# Antibody substitutions against a bacterial thioredoxin family protein

The target, a bacterial thioredoxin family protein: MEITIFGTGCAKCETLARNAGQAAAELGIDYTLIKVSDMQEIVSRGVMMTPAMAVDGKIMVMGRVPTVDGICDLIRKATAK

The starting antibody Fv, numbered sequentially along each chain: VH: QVQLVQSGGGVVQPGRSLKLSCLASGYNFDRYAMNWVKQRPGRGLEWIGRIVAVDGTTHYNQDFKDRFTISRDKSKNTLYLQMNSLRPEDTAVYYCARLLAEFLSDWGQGTLVTVSS VL: DIQMTQSPSTLSASVGDRVTITCKASENVEHYVSWYQQKPGKAPKLLIYGADDLKTGVPSRFSGSGSGTDFTLTISSLQPDDFATYYCGQTYSKPYTFGQGTKVEVK

Here is the predicted structure of the unmutated complex.
Amino acid sequence: MEITIFGTGCAKCETLARNAGQAAAELGIDYTLIKVSDMQEIVSRGVMMTPAMAVDGKIMVMGRVPTVDGICDLIRKATAK
Amino acid sequence: QVQLVQSGGGVVQPGRSLKLSCLASGYNFDRYAMNWVKQRPGRGLEWIGRIVAVDGTTHYNQDFKDRFTISRDKSKNTLYLQMNSLRPEDTAVYYCARLLAEFLSDWGQGTLVTVSS
Amino acid sequence: DIQMTQSPSTLSASVGDRVTITCKASENVEHYVSWYQQKPGKAPKLLIYGADDLKTGVPSRFSGSGSGTDFTLTISSLQPDDFATYYCGQTYSKPYTFGQGTKVEVK
């Protein structure tokens, strides 16, 4: 599973990255974390608000930092059969 | 190869305490939740709780939370179950298990605990 | 808490028989159901995860089906190694819960 965090390195961006890693560990899902901080790339991916998170390329949240449990729910939705 | 090697069981008197161990190898211990499961003789499986290895966050079956504590030592890749105020109904085989992609996929060999006078 | 109810509790069968075990959840658990095999003195062994996915190394005679509340484990042609107790379990919601088990024994 690939998790991408979009943001310019703010405190909220780091919290989102940490919460995403904790959520993946709670589910026991192997993941690679990619951070995208280049503004041209952020905009080109359709990210309108930071921080944002994508799971396997699918943007799941923009402009907020969900709880660990909330991210678990987003990961379940993104990896649903 | 994933391995979960359990130890720490035995025969104890009611009211005593016992600490079970589960040594993990063959995977990144920090990336997973580890679980304890109870099986009484002639009965089914009962989930005790789990611990997320990276941050120590625990989740318990409410039936066990008052007397049982789950912990881990990341430097030793070891999961623990502290059992206090033991009762005869705690007589069981105790399994450790790894949660992999939301399923209990890897199990230890089990540890027998016998609580009797 | 989500209750998992297995049927039957005991099943007598012969080598070569088709064996079907059912598991019913008291609430929707989507596909978060697994099936385990357990032999005396041994740990449970995961056979099926995600209701219908066969774990690597498990023989293809084992299969799972279902979603939501009704789940089935099937052994297409029972082998001597398959006499054991089988459990379903759900990991949709905490506390994780298991069926009471189905003992498959020689006829």

All structures here are computed, so every effect on binding is a prediction, not a measurement.

## CDR-H2 and the VL aromatic residues

VH Val52 rests against target Ala25 and Glu26, and VL Tyr32 against target Arg76. What do VH V52I and VL Y32F do to the starting design?

Prediction: The variant ranks far worse and has no reliable pose. Adding a carbon and removing a hydroxyl look conservative, but without contacts to compare, the cause stays open.

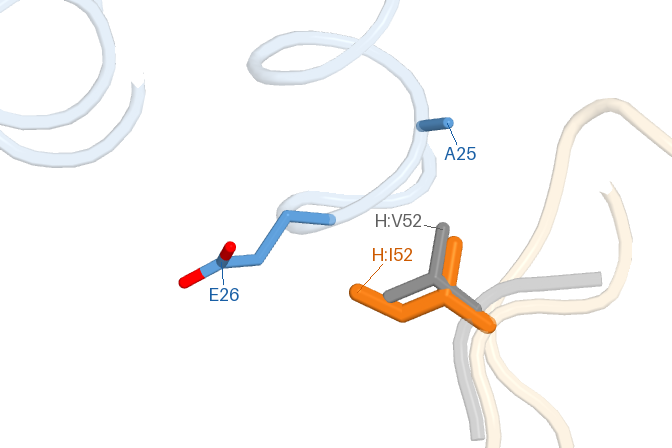
VH V52I beside target Ala25 and Glu26, with the old side chain gray, the new one orange and target residues blue. In every panel, a dashed line is a polar contact in that particular model; the discussion ignores those that don't recur across predictions.

VH Arg31 lies against target Tyr31, while VL Tyr32 and the backbone of VL Tyr92 meet target Arg76. How does the starting design take VH R31Y with VL Y32W and Y92K?

Prediction: It ranks far worse, with no dependable placement. A lysine near Arg76 might be repelled, though either new ring could also be responsible.

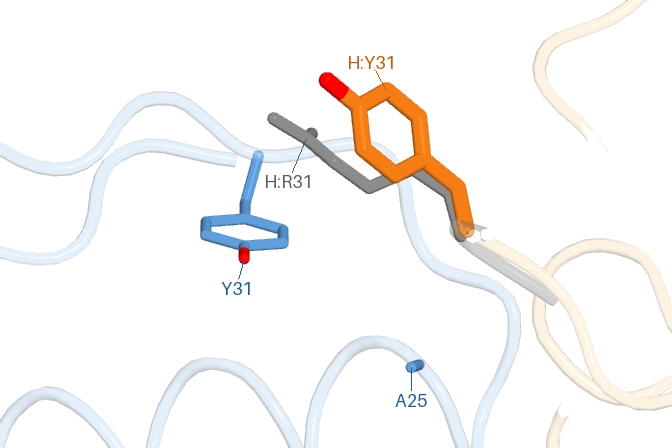
VH R31Y, overlaid on the earlier pose, with target Ala25 and Tyr31.

VL Asp52 forms a salt bridge with target Lys81. What if VL D52W joins VH V52N, beside target Ala25 and Glu26, and VL Y32W, beside target Arg76?

Prediction: This ranks far worse, and the starting design remains the running best. The pose is uncertain, but tryptophan cannot replace aspartate's charge pairing, which may contribute.

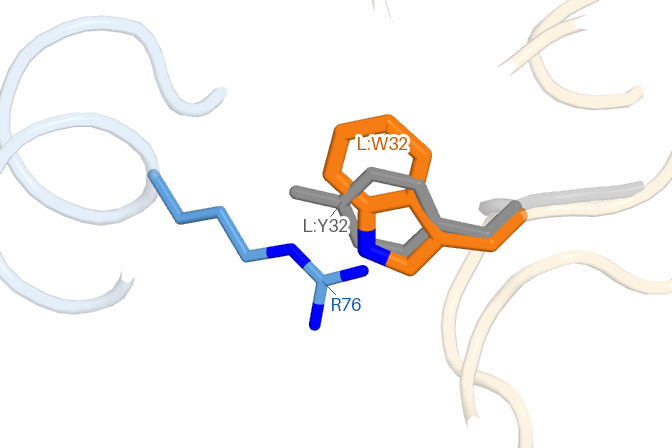
VL Y32W, overlaid on the earlier pose, with target Arg76.

## The heavy-chain loops and the rim around Arg76

VH Leu100, in CDR-H3, only grazes target Leu27 and Gly28, and VL Lys94, in CDR-L3, has no stable contact. What follows from VH L100H and VL K94R?

Prediction: The variant ranks better and becomes the running best. His100 hydrogen-bonds to target Asp30, while Arg94 makes no lasting contact. VH Ala33, Asp55 and Leu99 gain contacts with target Ala25, Gln22 and Leu27, respectively. VH Ala101 loses its backbone bond to Leu27, and VH Glu102 its packing on Arg76. A polar ring probably suits the nearby carboxylate better than leucine, although the substitutions are not tested separately.

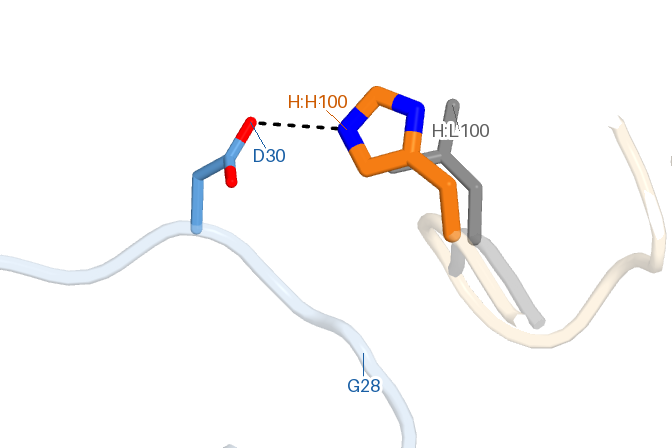
VH L100H with target Gly28 and Asp30.

VH Arg31 now both packs against target Tyr31 and bonds to its backbone. VH Asp55 hydrogen-bonds to target Gln22, and VL Tyr32 still meets target Arg76. How do VH R31Y, VH D55T and VL Y32W fare?

Prediction: Together they rank far worse. VH Tyr31 merely brushes target Ala25 and Gly28, Thr55 touches Gln22 without a hydrogen bond, and VH Val52 loses Ala25. Trp32 still packs against Arg76, so the lost heavy-chain bonds are the likelier explanation.

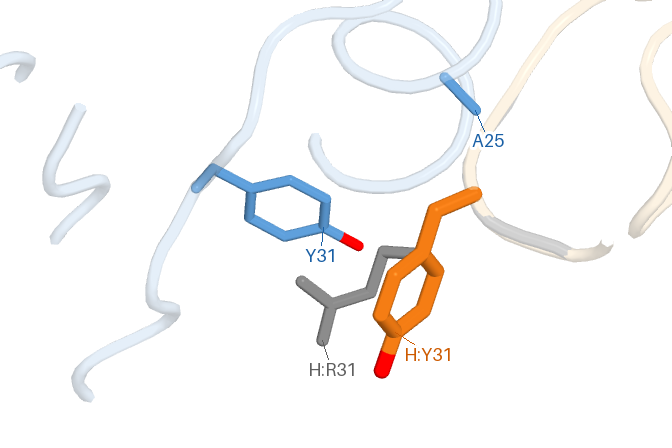
VH R31Y with target Ala25 and Tyr31.

VH Asp55 bonds to target Gln22, VL Glu30 has no persistent partner, and VL Tyr92 bonds to target Arg76 through its backbone. What about VH D55E with VL E30R and Y92D?

Prediction: The combination ranks better and is the new running best. Glu55 packs against Gln22, Asp92 keeps the backbone bond, and VH Glu102 regains its packing on Arg76. Arg30 puts positive charge near Arg76, which Asp92 might offset. The contacts do not clearly explain the gain.

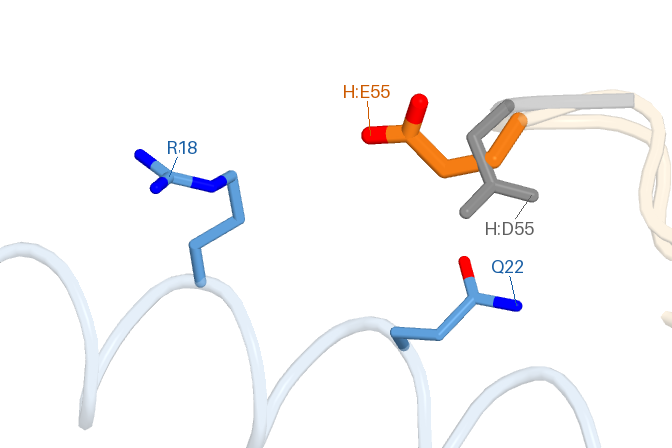
VH D55E with target Arg18 and Gln22.

VH Arg31 holds target Tyr31, VH Tyr32 lies against target Gly28 and bonds to Asp30, and VH Leu99 touches target Leu27. What is the effect of VH R31G, Y32M and L99E?

Prediction: The result ranks far worse, without a trustworthy pose. Plausibly, it costs too much to remove two polar contacts while placing a charge against a leucine.

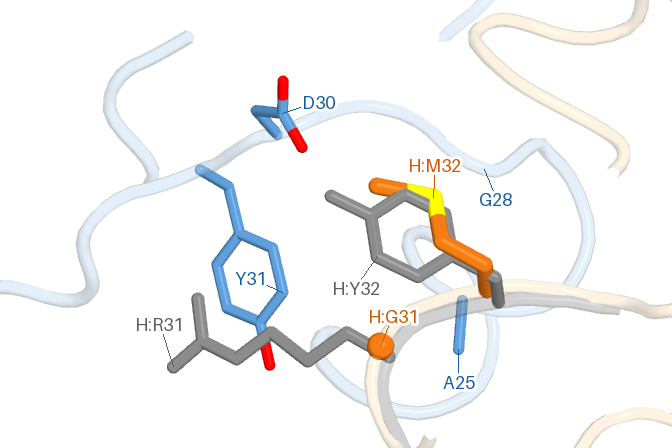
VH R31G and Y32M, overlaid on the earlier pose, with target Ala25, Gly28, Asp30 and Tyr31.

## The helix carrying Glu26 and the loop beyond it

VH Val52 sits against target Ala25 and Glu26, and the backbone of VL Thr91 bonds to target Arg76. Where do VH V52K and VL T91Q leave the design?

Prediction: It ranks far worse. Lys52 forms a salt bridge with Glu26, and Gln91 keeps the backbone bond. However, VH Arg31 and Ala33 lose their hydrogen bonds to the target backbone, and VH Glu102 stops packing against Arg76. The long lysine may gain its charge pair by displacing neighboring loops.

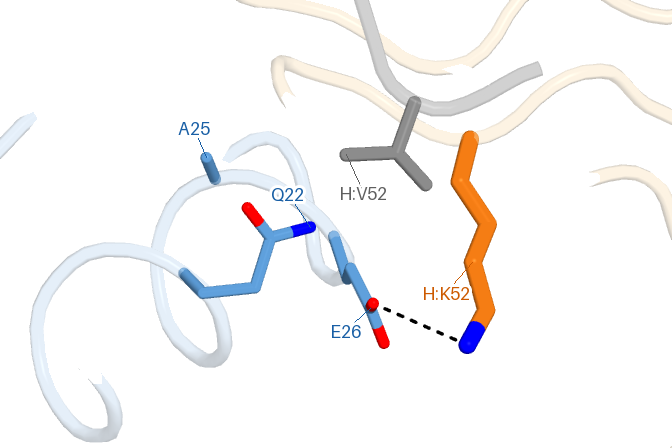
VH V52K with target Gln22, Ala25 and Glu26.

VH Arg31 engages target Tyr31, VH His100 bonds to target Asp30, and VH Ala101 shares a backbone bond with target Gly28. What happens with VH R31Q, H100L and A101L?

Prediction: The variant ranks far worse. Gln31 and Leu100 only skim the target. Leu101 keeps the backbone bond and packs against target Ile29, but VH Glu102 loses its own contact there. The added hydrophobic contact apparently cannot repay two lost hydrogen bonds.

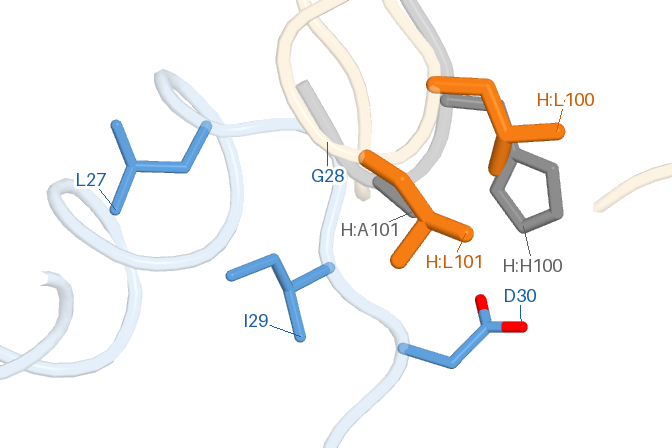
VH H100L and A101L with target Leu27, Gly28, Ile29 and Asp30.

VH Glu55 touches target Gln22, VH Leu99 touches target Leu27, and VL Asp53 pairs with target Lys81. How do VH E55K, VH L99F and VL D53S compare with the running best?

Prediction: They rank far worse. Lys55 still meets Gln22 and Phe99 reaches both Glu26 and Leu27, but Ser53 hardly contacts Lys81. The lost salt bridge is one suspect, and a positive charge in the vicinity of target Arg18 is another.

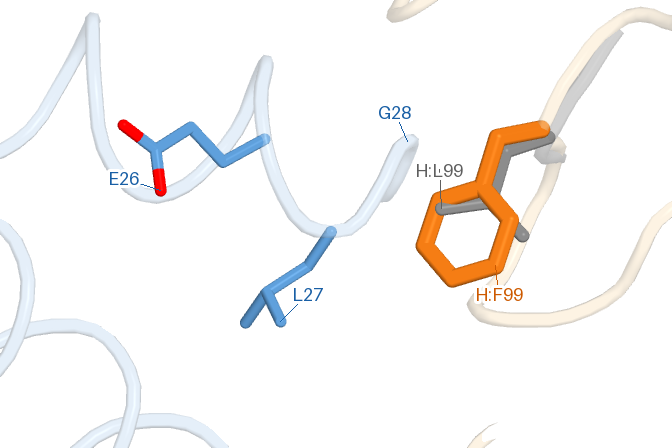
VH L99F with target Glu26, Leu27 and Gly28.

VH Arg31 contacts target Tyr31. VH Ala33 shares a backbone bond with target Ala25, which VH Val54 lightly touches. What comes of VH R31N, A33R and V54Y?

Prediction: No convincing pose emerges, and the variant ranks far worse. Two larger side chains may crowd a place where the backbones approach closely, while asparagine may lack arginine's reach.

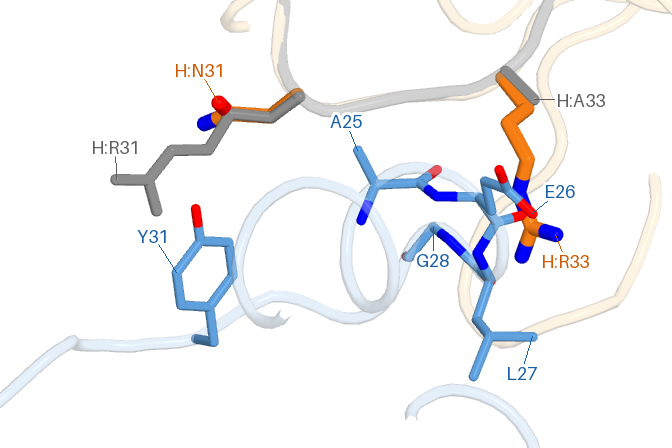
VH R31N and A33R, overlaid on the earlier pose, with target Ala25 through Gly28 and Tyr31.

## The two Tyr32 sites and CDR-H3

VH Tyr32 contacts target Gly28 and bonds to Asp30, VH Ala101 bonds to the Gly28 backbone, and VL Tyr32 lies against target Arg76. What do VH Y32F, VH A101G and VL Y32K yield?

Prediction: They rank far worse, and the placement is unresolved. Phenylalanine lacks the hydrogen-bonding hydroxyl, glycine may loosen CDR-H3, and lysine could repel Arg76. Any of these might matter.

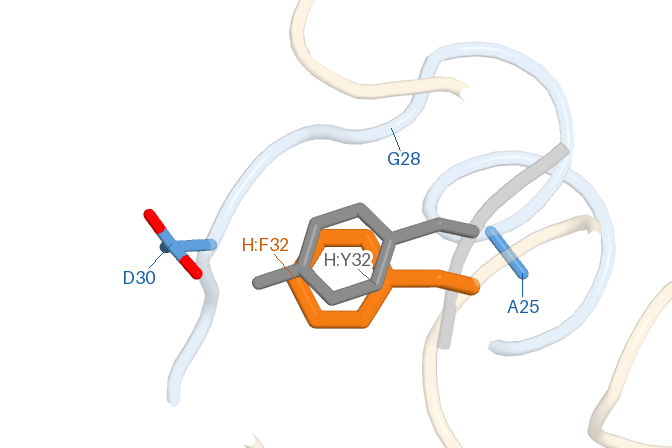
VH Y32F with target Ala25, Gly28 and Asp30.

VH Tyr32 meets target Gly28 and Asp30, VH Val52 meets target Ala25 and Glu26, and VH Glu55 meets target Gln22. How does the design respond to VH Y32A, V52N and E55D?

Prediction: It ranks far worse. Asn52 hydrogen-bonds to Glu26 and the Gln22 backbone, but Ala32 just grazes Ala25, and Asp55 lies near the like charge of Glu26. Aspartate served at this position in earlier running bests, so the missing tyrosine is the stronger suspect.

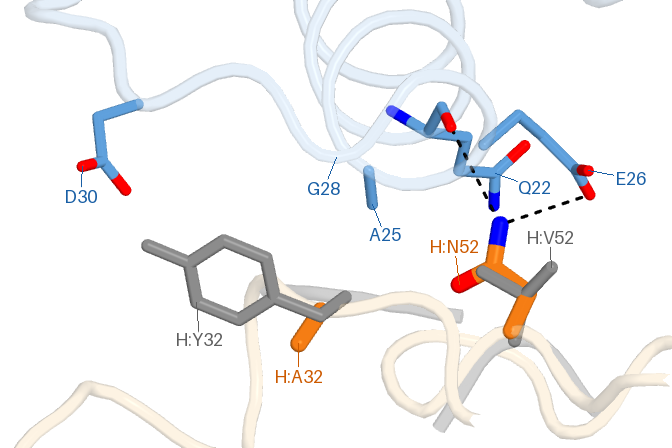
VH V52N and Y32A with target Gln22, Ala25, Glu26, Gly28 and Asp30.

In CDR-H3, Leu99 touches target Leu27, Ala101 bonds to the backbone of target Gly28, and Phe103 has no regular contact. What results from VH L99M, A101N and F103S?

Prediction: This variant ranks better and takes over as the running best. Met99 and Asn101 preserve the old contacts, and Ser103 adds none. VH Ala33 and Arg50 now pack against target Glu26, while VH Glu55 shifts from target Gln22 to Arg18. The loops may settle more snugly against the helix, but no single substitution can be credited.

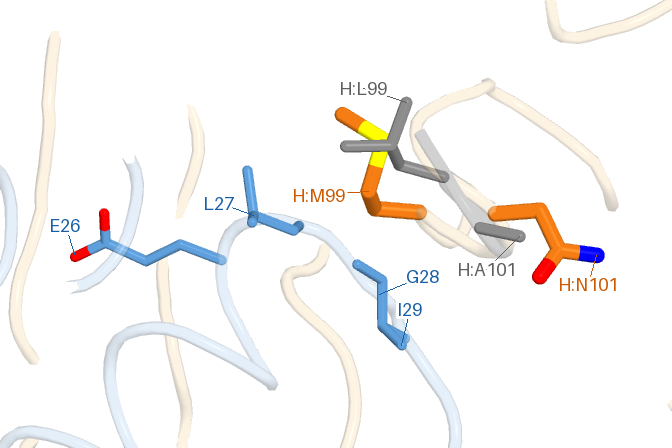
VH L99M and A101N with target Glu26, Leu27, Gly28 and Ile29.

VH Tyr32 packs against target Gly28 and Asp30, bonding to the latter. VH Glu102 contacts target Leu27 and Ile29 and forms a salt bridge with Arg76, where VL Tyr32 also rests. What do VH Y32F, VH E102R and VL Y32F bring?

Prediction: The variant ranks far worse and finds no settled pose. Reversing the charge opposite Arg76 is a likely cause, though two hydroxyls disappear as well.

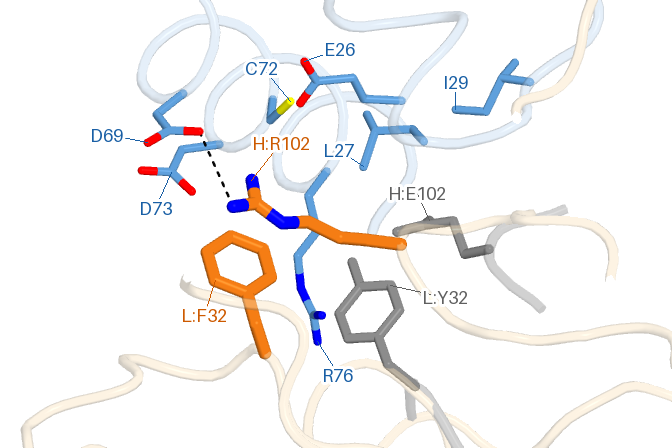
VH E102R and VL Y32F with nearby target residues, including Leu27, Ile29, Asp73 and Arg76.

## What the target wants from a binder

The best design overall carries VH D55E, L99M, L100H, A101N and F103S with VL E30R, Y92D and K94R. It ranks far better than the start, and its modeled interface is confident.

Its sequence is: VH: QVQLVQSGGGVVQPGRSLKLSCLASGYNFDRYAMNWVKQRPGRGLEWIGRIVAVEGTTHYNQDFKDRFTISRDKSKNTLYLQMNSLRPEDTAVYYCARMHNESLSDWGQGTLVTVSS VL: DIQMTQSPSTLSASVGDRVTITCKASENVRHYVSWYQQKPGKAPKLLIYGADDLKTGVPSRFSGSGSGTDFTLTISSLQPDDFATYYCGQTDSRPYTFGQGTKVEVK

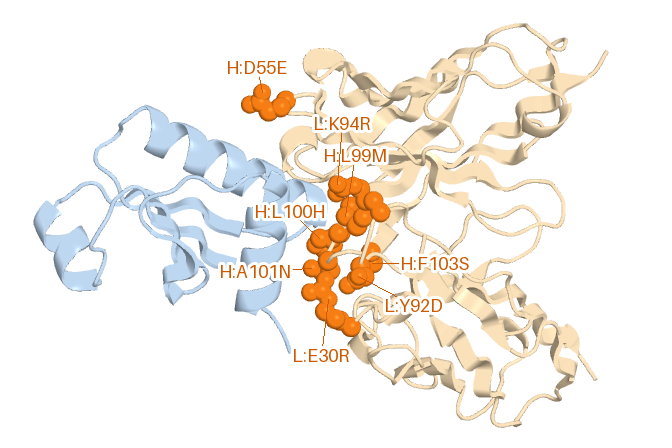
The final complex, with the target pale blue, the binder pale orange and side chains that differ from the start as orange spheres.

The predictions favor a close heavy-chain fit along target Ala25 to Tyr31. VH Ala33, Asn101 and Glu102 make backbone bonds there, VH Tyr32 and His100 offer hydrogen bonds to Asp30, and VH Arg31 reaches Tyr31. Small side chains at VH 33 and 52 and a flexible hydrophobic one at VH 99 appear to suit this fit.

They also favor complementary charges. VH Arg50 pairs with target Glu26, VH Glu102 with Arg76, and VL Asp52 and Asp53 with Lys81. In the final model, VH Glu55 also pairs with target Arg18, and VL Arg94 with Asp69. VL Tyr32 and the backbones of VL 91 and 92 further surround Arg76.

The predictions argue against replacing VH Arg31 or either Tyr32, adding bulk at VH 33 or 52, and removing the acids that face target Arg76 and Lys81. Because every variant combines substitutions, these preferences are inferences about each position.